The target is a DUF736 domain-containing protein from Pseudomonadota.

Target sequence (residues unprefixed below): MKIGQIVKTANGFEGTLHTLTVKASLQLVPTESDNEKAPGFRVMADGIEIGAAWEKTSKADKPYLSVKLDDPAFPAPVYAVASVPADGEASDLRFERQKKKKED

Starting antibody Fv (heavy chain H:, light chain L:, each numbered sequentially): VH: QVQLVQSGAEVKKPGSSVKVSCKASGGSFSDHAYHWVRQAPGQGLEWIGRIIPIYGTTNYNQKFKGRATITADKSTSTAYMELSSLRSEDTAVYYCARSASNVIRLLAYWGQGTLVTVSS VL: QIQLTQSPSSLSASVGDRVTITCSASSSVVFIYWYQQKPGKAPKAWIYYTYVLQSGVPSRFSGSGSGTDYTLTISSLQPEDFATYYCQQSDGGITTFGGGTKVEIK

Here is the predicted structure of the unmutated complex.
């Protein structure tokens, strides 16, 4: 399910978040950290940091962005993925339902 | 601390093959990309290819496709690059490098290099 | 495969000079990465995501650019900056390096 889109910019990525209840501009800004466990990007929505993103390589050897949005107004974190966009093109930001954890 | 330790220098004849090893320590092995980059004397850096051991997937510079084979052994945390049909133009220092996990396109850690000399 | 062309191939400059190295891509890339290499040593990661300095890199270094045209700038050249600098990209899972720029101190 598409919840927005991402485009490349000089300083990272920009895009939109548009769901039934949320409409915001997004900015993915590189993180300045030596810690490899830290995300590669901070996610800003209309100037407010609401999450993090990681560039990853899929099993099909394709680069993508993994995005976590965790605003206090959300009932749960929102996870989404997008292909890394080519210059001049937009990539869909697609909602990714969390897998049910196995507790028994 | 991440360390990449490569096998020692080799002298090879034209037409033969060489296999260089790169042993990783100081972090997890399988979930990072391992690259091979060579540098001929007085020349620039030339990417050969890379492997992501957890997936077993490889990519190669088109120039080396058919001659280079990159593999990994998870049990020994070691990456390998084999170059066949050697020519004198293959004389170079061969480096392995590992990406940073949070900046996956950055070759963040480098081995000491392995000199391969191809002469008759 | 995306080719990276660095300019100049070498330069000589005095301590305190402003130095600019260019890296031009044959087609647009997402980010450029920079490496410093001193003679007899492996390259070191220097700048990532086009402009973010690696830890320990002096603030006199900066990176900029977008699309096909990228630069590395040293605002006030120091003797320890004598090295060869390489740009790199990895779009599509294929890595290429520029030809390098050798910086010599007069």
């Amino acid at each position: 399910m598409k919840i927005g889109q991402i485009v490349k910019t000089a300083n990272g990525f920009e895009g939109t978040l548009h769901t039934l209840t949320v409409k915001a501009s997004l900015q993915l800004v590189p993180t300045e950290s030596d810690n490899e466990k830290a995300p590669g990007f901070r996610v800003m929505a209309d100037g407010i940091e609401i999450g993090a993103a990681w560039e990853k390589t899929s099993k099909a050897d394709k680069p993508y962005l993994s995005v976590k949005l965790d605003d206090p107004a959300f009932p749960a974190p929102v996870y989404a993925v997008a292909s890394v966009p080519a210059d001049g093109e937009a990539s869909d930001l697609r909602f990714e339902r969390q897998k049910k954890k196995k507790e028994d | 601390q991440v360390q990449l330790v490569q096998s020692g220098a080799e002298v090879k004849k034209p037409g033969s093959s060489v296999k260089v090893s790169c042993k990783a320590s100081g972090g997890s092995f399988s979930d990072h990309a391992y690259h091979w980059v060579r540098q001929a004397p007085g020349q620039g850096l030339e990417w050969i290819g890379r492997i992501i051991p957890i997936y077993g997937t490889t990519n190669y510079n088109q120039k080396f496709k058919g001659r280079a084979t990159i593999t990994a052994d998870k049990s020994t945390s070691t990456a390998y690059m084999e170059l066949s049909s050697l020519r004198s133009e293959d004389t170079a220092v061969y480096y392995c490098a590992r990406s940073a996990s949070n900046v996956i396109r950055l070759l963040a850690y480098w081995g000491q290099g392995t000199l391969v000399t191809v002469s008759s | 495969q995306i080719q990276l062309t660095q300019s100049p191939s070498s330069l000589s400059a005095s301590v305190g000079d402003r130095v600019t190295i260019t890296c031009s891509a044959s087609s647009s890339v997402v980010f450029i990465y920079w490496y410093q290499q001193k003679p007899g040593k492996a390259p070191k990661a220097w700048i990532y995501y086009t402009y973010v300095l690696q830890s320990g890199v002096p603030s006199r270094f900066s990176g900029s650019g977008s699309g096909t045209d990228y630069t590395l700038t040293i605002s006030s050249l120091q003797p320890e900056d004598f090295a060869t600098y390489y740009c790199q990209q990895s779009d599509g899972g294929i890595t290429t390096f520029g030809g390098g720029t050798k910086v010599e101190i007069k």

Every structure and outcome here is a computational prediction rather than a laboratory measurement.

The first mutant, H:Y55N + L:S90G, is expected to be a much weaker binder than the starting design. H:Tyr55 in CDR-H2 rests against target Ser58 and Lys59, while L:Ser90 has no steady partner. Losing the ring is a plausible cause, but the mutant cannot be placed reliably on the target, and the two effects cannot be separated.

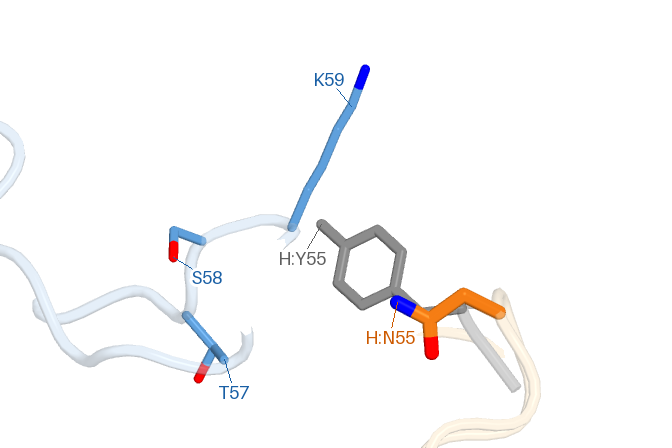
H:Y55N beside Thr57, Ser58 and Lys59, with the old side chain gray, the new one orange and target residues blue. Dashes in these pictures mark polar contacts in a single prediction; the text counts only contacts that most of the models share.

L:F31Y + L:S55D is predicted to destabilize the complex severely, leaving no dependable structure. L:Phe31 in CDR-L1 sits against Gly12, Phe13 and Phe41, where a hydroxyl may be hard to accommodate. L:Ser55 hydrogen-bonds to Asp34, which a second aspartate would probably repel.

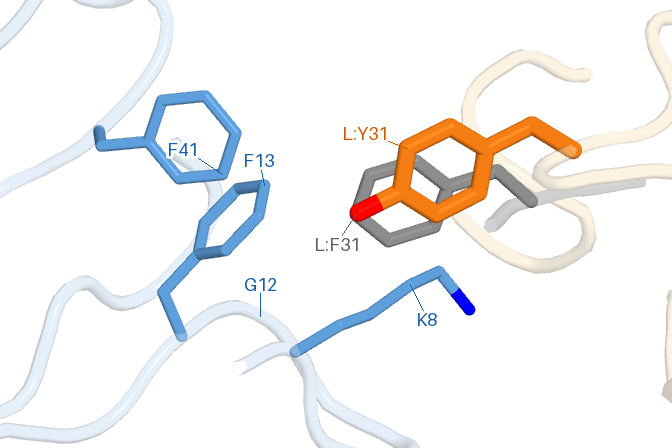
L:F31Y near target Gly12, Phe13 and Phe41.

L:Y48L + L:S55K is also expected to hurt badly. Leucine cannot make the hydrogen bond from framework residue L:Tyr48 to the Thr31 backbone. Lysine looks like a natural partner for Asp34, but with the binding geometry uncertain, nothing shows that it replaces the serine's bond.

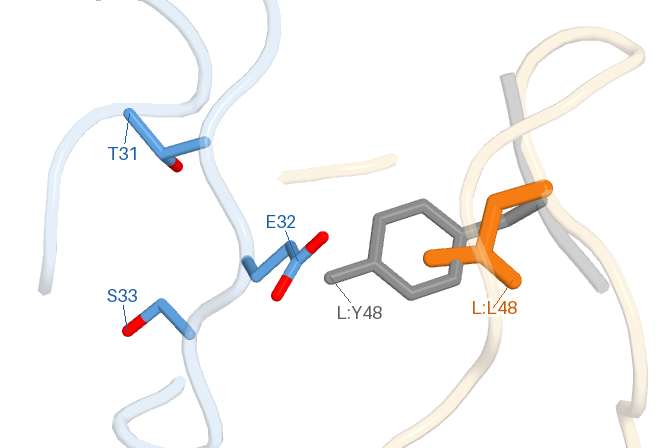
L:Y48L beside target Thr31, Glu32 and Ser33.

With H:N102S + H:Y109L, the antibody is expected to be a far weaker binder. Both original CDR-H3 residues touch Glu36, with H:Tyr109 hydrogen-bonding to it and H:Asn102 to the Asn35 backbone. No reliable complex emerges, perhaps because shortening one side chain and making the other nonpolar unravels this network.

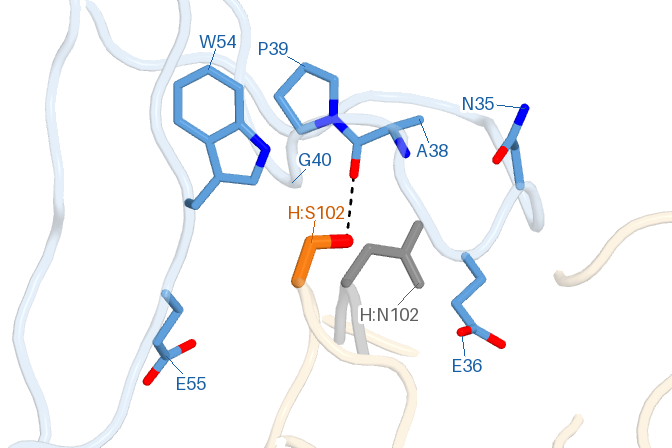
H:N102S near target Asn35, Glu36 and Ala38.

H:R50N + H:R105E is predicted to destabilize the complex greatly. H:Arg50 forms a salt bridge with Asp61, and H:Arg105 another with Glu55. The mutant's placement is uncertain, but removing one positive charge and reversing the other probably suits these acidic partners poorly.

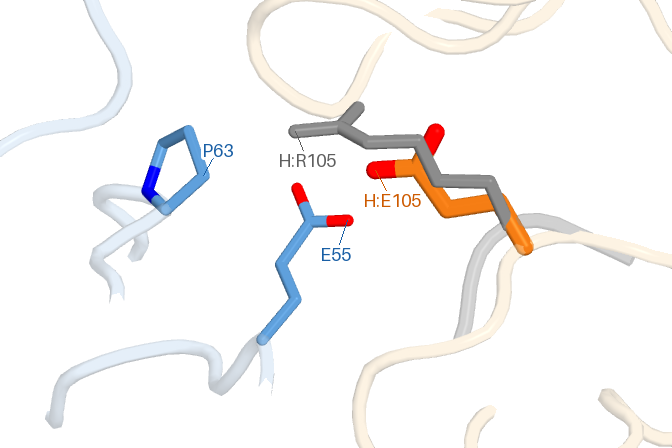
H:R105E laid onto the earlier design's pose, with target Glu55 and Pro63.

H:I52D + H:R98N is expected to hurt heavily, so the starting design remains the running best. Aspartate puts a negative charge where H:Ile52 leans on target Thr57, near Asp61, and asparagine gives up the salt bridge from H:Arg98 to Glu36. Either could explain why no convincing arrangement appears.

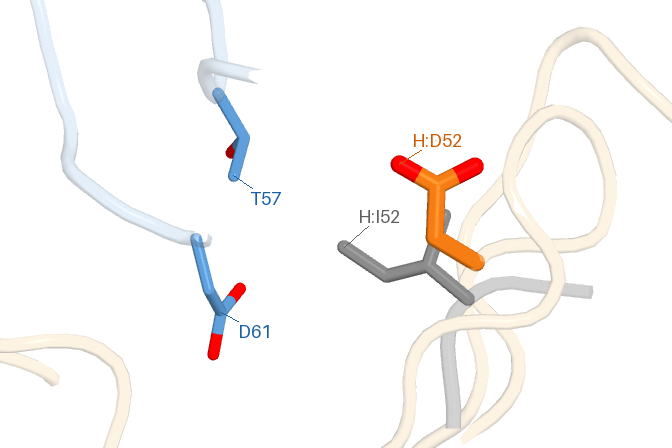
H:I52D near target Thr57 and Asp61.

H:I104P is predicted to stabilize the complex and becomes the running best. The isoleucine in CDR-H3 touches Glu55 and Lys56, whereas proline keeps only Glu55. Elsewhere, L:Phe31 loses Gly12, but hydrogen bonds appear from H:Tyr55 to the target's Thr57 backbone and from L:Tyr49 to Glu55. Proline restricts backbone motion, so it may hold the loop in a shape that suits its neighbours.

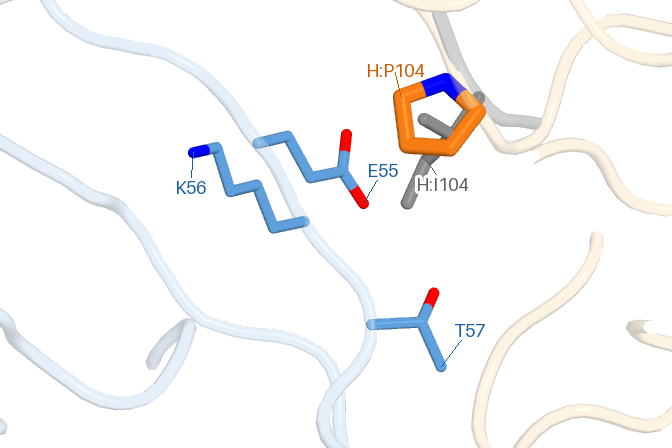
H:I104P beside target Glu55, Lys56 and Thr57.

On this background, H:N102S alone is expected to hurt. Serine keeps the hydrogen bond to the Ala38 backbone and picks up Pro39, but loses both the packing and the backbone hydrogen bond with Glu36. The new contact apparently offers too little in exchange.

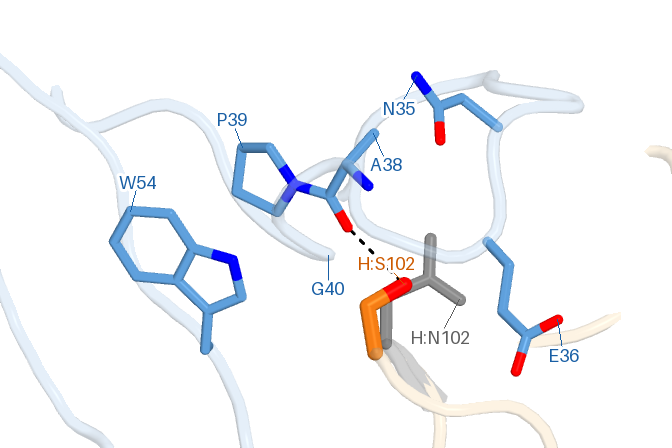
H:N102S with target Glu36, Ala38 and Pro39.

The mutant H:R105F + L:Y48H is expected to be a much weaker binder than the running best. Phenylalanine cannot keep the Glu55 salt bridge, and histidine may be too short to reach the Thr31 backbone as tyrosine does. There is no trustworthy structure to check either idea against.

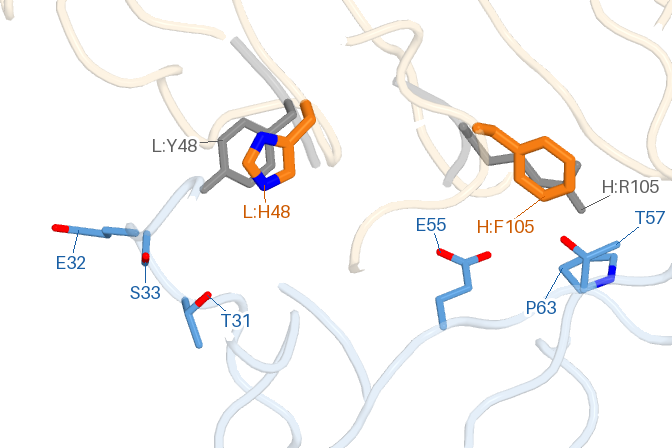
H:R105F + L:Y48H with target Thr31, Ser33, Glu55 and Pro63.

H:A108K + L:V30T is expected to help, and both mutations are carried forward. H:Ala108 has no steady contact, but lysine reaches from CDR-H3 to form a salt bridge with Glu36 and a hydrogen bond to the Asp34 backbone. L:Thr30 still touches Lys8, though without the valine's backbone hydrogen bond or its Val84 contact. The lysine is a tempting explanation, but it is never tested alone.

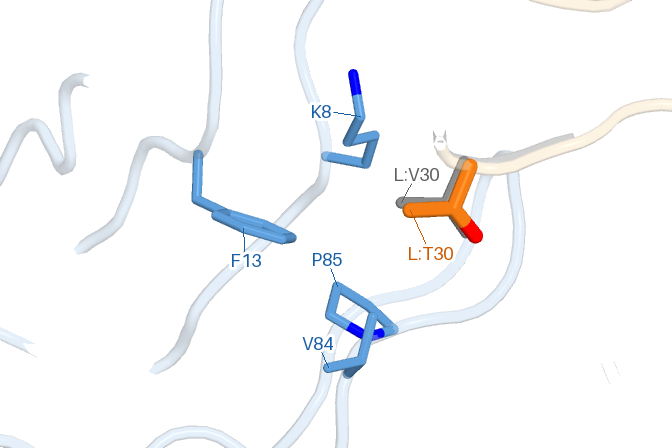
L:V30T near target Lys8, Phe13 and Val84.

Next, H:R50Y + L:Y51H is predicted to destabilize the complex sharply. H:Tyr50 touches and hydrogen-bonds to Asp61, but the salt bridge is gone. L:His51 stays against Asn11 and Pro30 while losing the tyrosine's bond to the Asn11 backbone. H:Tyr55 and H:Lys108 also lose contacts, suggesting that the disturbance spreads.

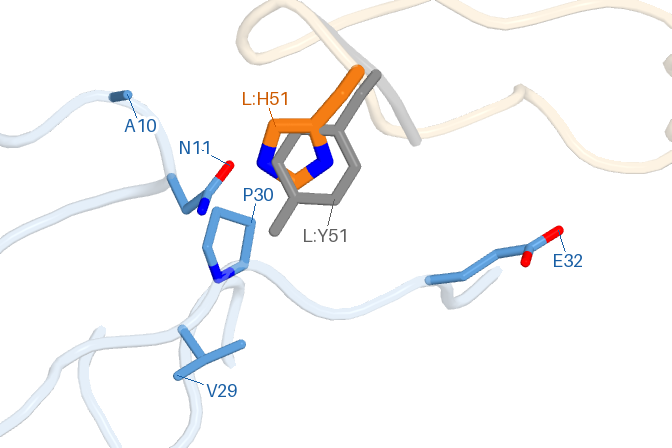
L:Y51H beside target Asn11 and Pro30.

H:N102K + L:Y51M is expected to make little difference and is not kept. Lysine trades the asparagine's contacts with Asn35, Glu36 and Ala38 for hydrogen bonds to Thr31 and Ser33 and packing against Pro39 and Gly40. Methionine retains only the packing against Asn11, and H:Lys108, L:Phe31 and L:Tyr48 also give up contacts. Gains and losses may roughly cancel.

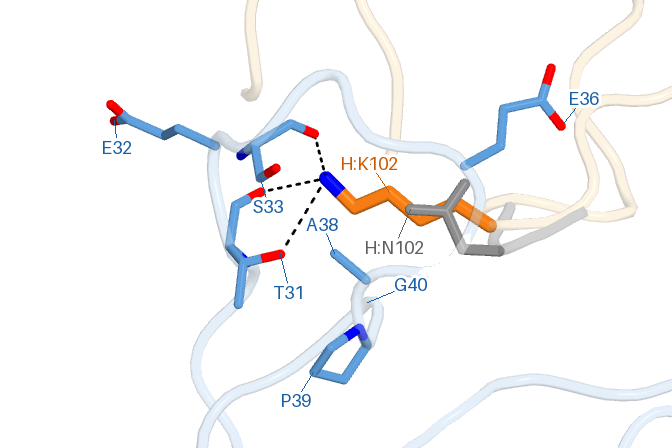
H:N102K among target Thr31, Ser33, Pro39 and Gly40.

H:A100Y + L:F31K is expected to hurt greatly, with no settled binding geometry. H:Ala100 only grazes Glu36, and there may be no room for tyrosine. Lysine replaces a ring nestled against Lys8, Phe13 and Phe41, probably sacrificing aromatic packing while bringing like charges together.

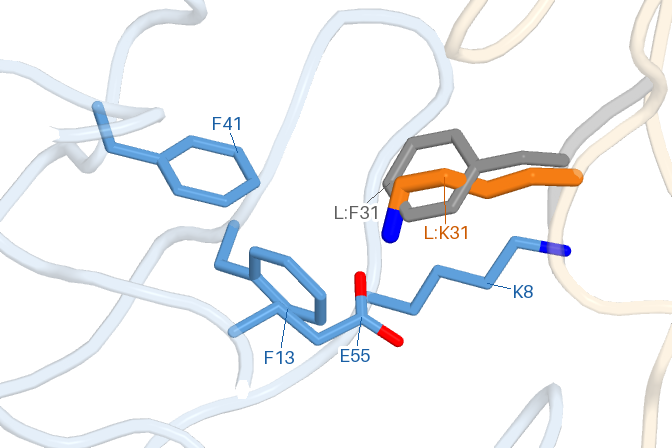
L:F31K near target Lys8, Phe13 and Phe41.

The mutant H:I52L + L:I94P is expected to be a stronger binder and takes over as the running best. H:Ile52 by now only brushes target Thr57 and Asp61, whereas leucine settles against Thr57. Position 94 in CDR-L3 has no steady contact before or after. H:Thr57 gains a hydrogen bond to the Lys59 backbone and L:Thr30 reaches Phe13, while H:Tyr55 loses its bond to the target backbone. Either mutation could drive this adjustment.

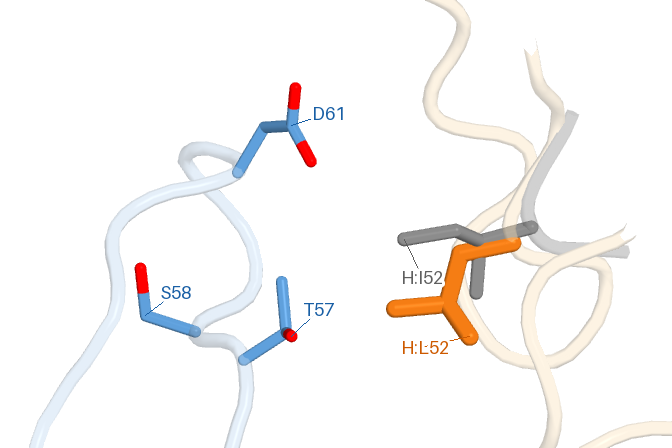
H:I52L beside target Thr57, Ser58 and Asp61.

H:Y55L + H:P104E is predicted to destabilize the complex severely, and the mutant's position is unresolved. Leucine removes the ring lying against Ser58 and Lys59, while glutamate puts an acid where proline touches Glu55, inviting repulsion.

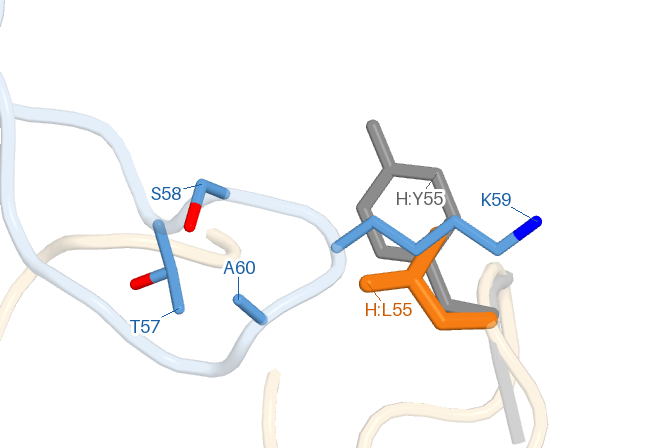
H:Y55L laid onto the earlier design's pose, with target Ser58 and Lys59.

H:Y109N + L:F31Y is expected to be a far weaker binder. Asparagine hardly reaches Glu36, losing the tyrosine's hydrogen bond and packing, and H:Thr57, H:Asn59 and H:Ser101 shed contacts too. L:Tyr31 swaps Lys8 for Gly12 but keeps Phe13 and Phe41. This points toward the heavy-chain mutation without clearing the light-chain one.

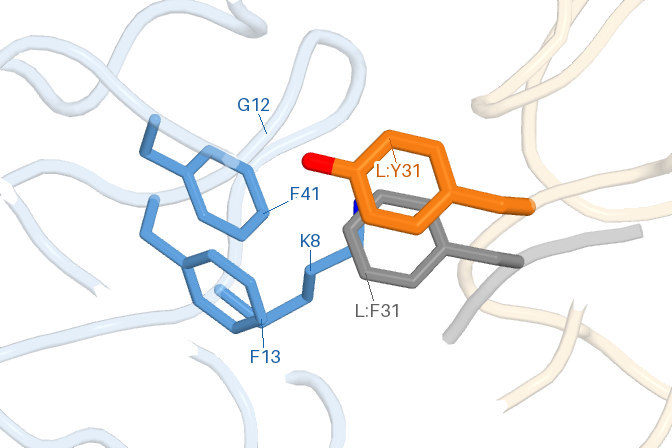
L:F31Y with target Lys8, Gly12, Phe13 and Phe41.

On its own, H:Y55I is expected to hurt badly. Isoleucine keeps Lys59 but loses Ser58, and the hydrogen bonds from H:Thr57 to the Lys59 backbone and H:Asn59 to Asp61 disappear. A new backbone bond from L:Ser55 to Asp34 does not compensate. The flat tyrosine ring seems to help seat CDR-H2, consistent with the earlier asparagine and leucine mutants here.

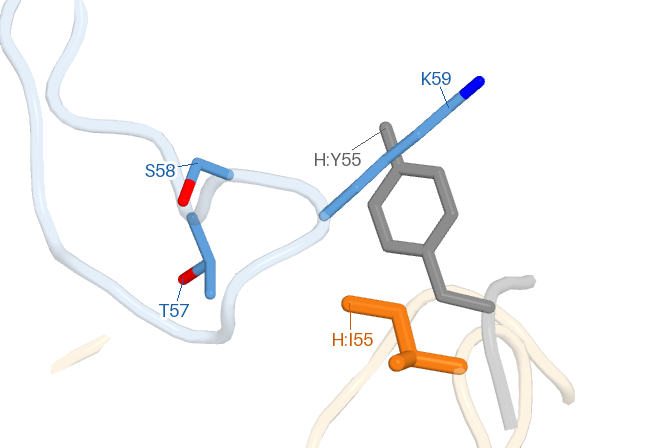
H:Y55I beside target Thr57, Ser58 and Lys59.

L:V52D is predicted to destabilize the complex. The CDR-L2 valine rests against Glu32, so aspartate puts like charges close together, and repulsion is the likely cost. Nearby, L:Tyr51 shifts from Pro30 to Ala10, and L:Ser55 trades its packing against Asp34 for a backbone hydrogen bond.

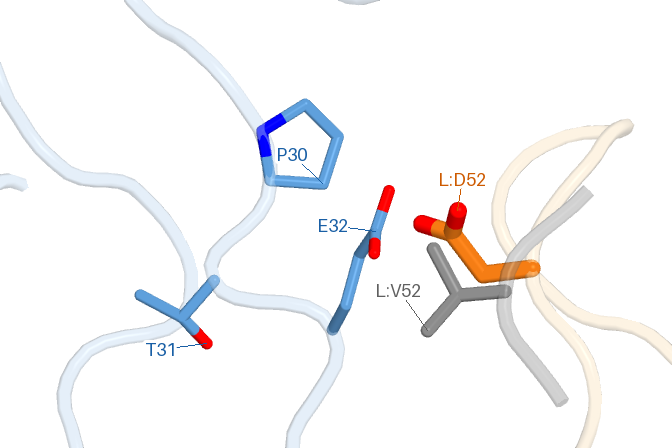
L:V52D near target Pro30, Thr31 and Glu32.

The best design overall carries H:I52L + H:I104P + H:A108K + L:V30T + L:I94P. It is expected to be a much stronger binder than the starting antibody, and its interface is predicted with confidence.

Final sequence: VH: QVQLVQSGAEVKKPGSSVKVSCKASGGSFSDHAYHWVRQAPGQGLEWIGRILPIYGTTNYNQKFKGRATITADKSTSTAYMELSSLRSEDTAVYYCARSASNVPRLLKYWGQGTLVTVSS VL: QIQLTQSPSSLSASVGDRVTITCSASSSVTFIYWYQQKPGKAPKAWIYYTYVLQSGVPSRFSGSGSGTDYTLTISSLQPEDFATYYCQQSDGGPTTFGGGTKVEIK

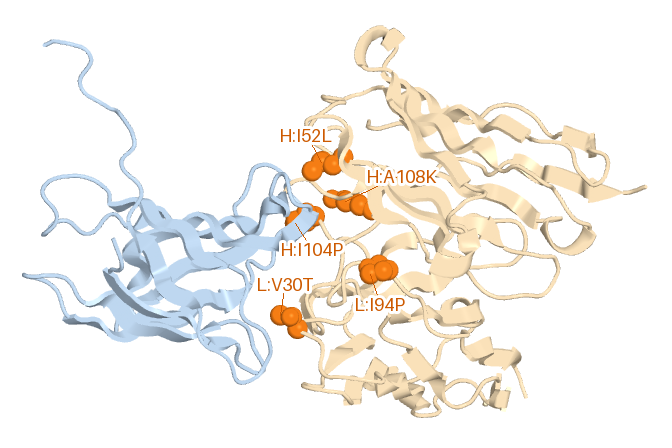
The final complex, with the target pale blue, the binder pale orange and side chains that differ from the start as orange spheres.

Against this target, the predictions favor positive charges and hydrogen-bond donors facing the acidic residues. H:Arg50 pairs with Asp61 and H:Arg105 with Glu55, while H:Arg98 and H:Lys108 surround Glu36 together with H:Ser101, H:Asn102 and H:Tyr109. They also favor aromatic rings: H:Tyr55 against Ser58 and Lys59, L:Phe31 against Phe13 and Phe41, and L:Tyr48, L:Tyr49 and L:Tyr51 along the stretch from Pro30 to Ser33. Uncharged H:Pro104, H:Leu52 and L:Val52 complete the fit.

The clearest evidence, from single mutations, supports H:Tyr55, H:Pro104, L:Val52 and asparagine over serine at H:102, while the rest comes from paired mutations or modelled contacts. The predictions argue against placing acids near the target's own, giving up salt bridges, and replacing contacting aromatic rings with smaller or charged side chains.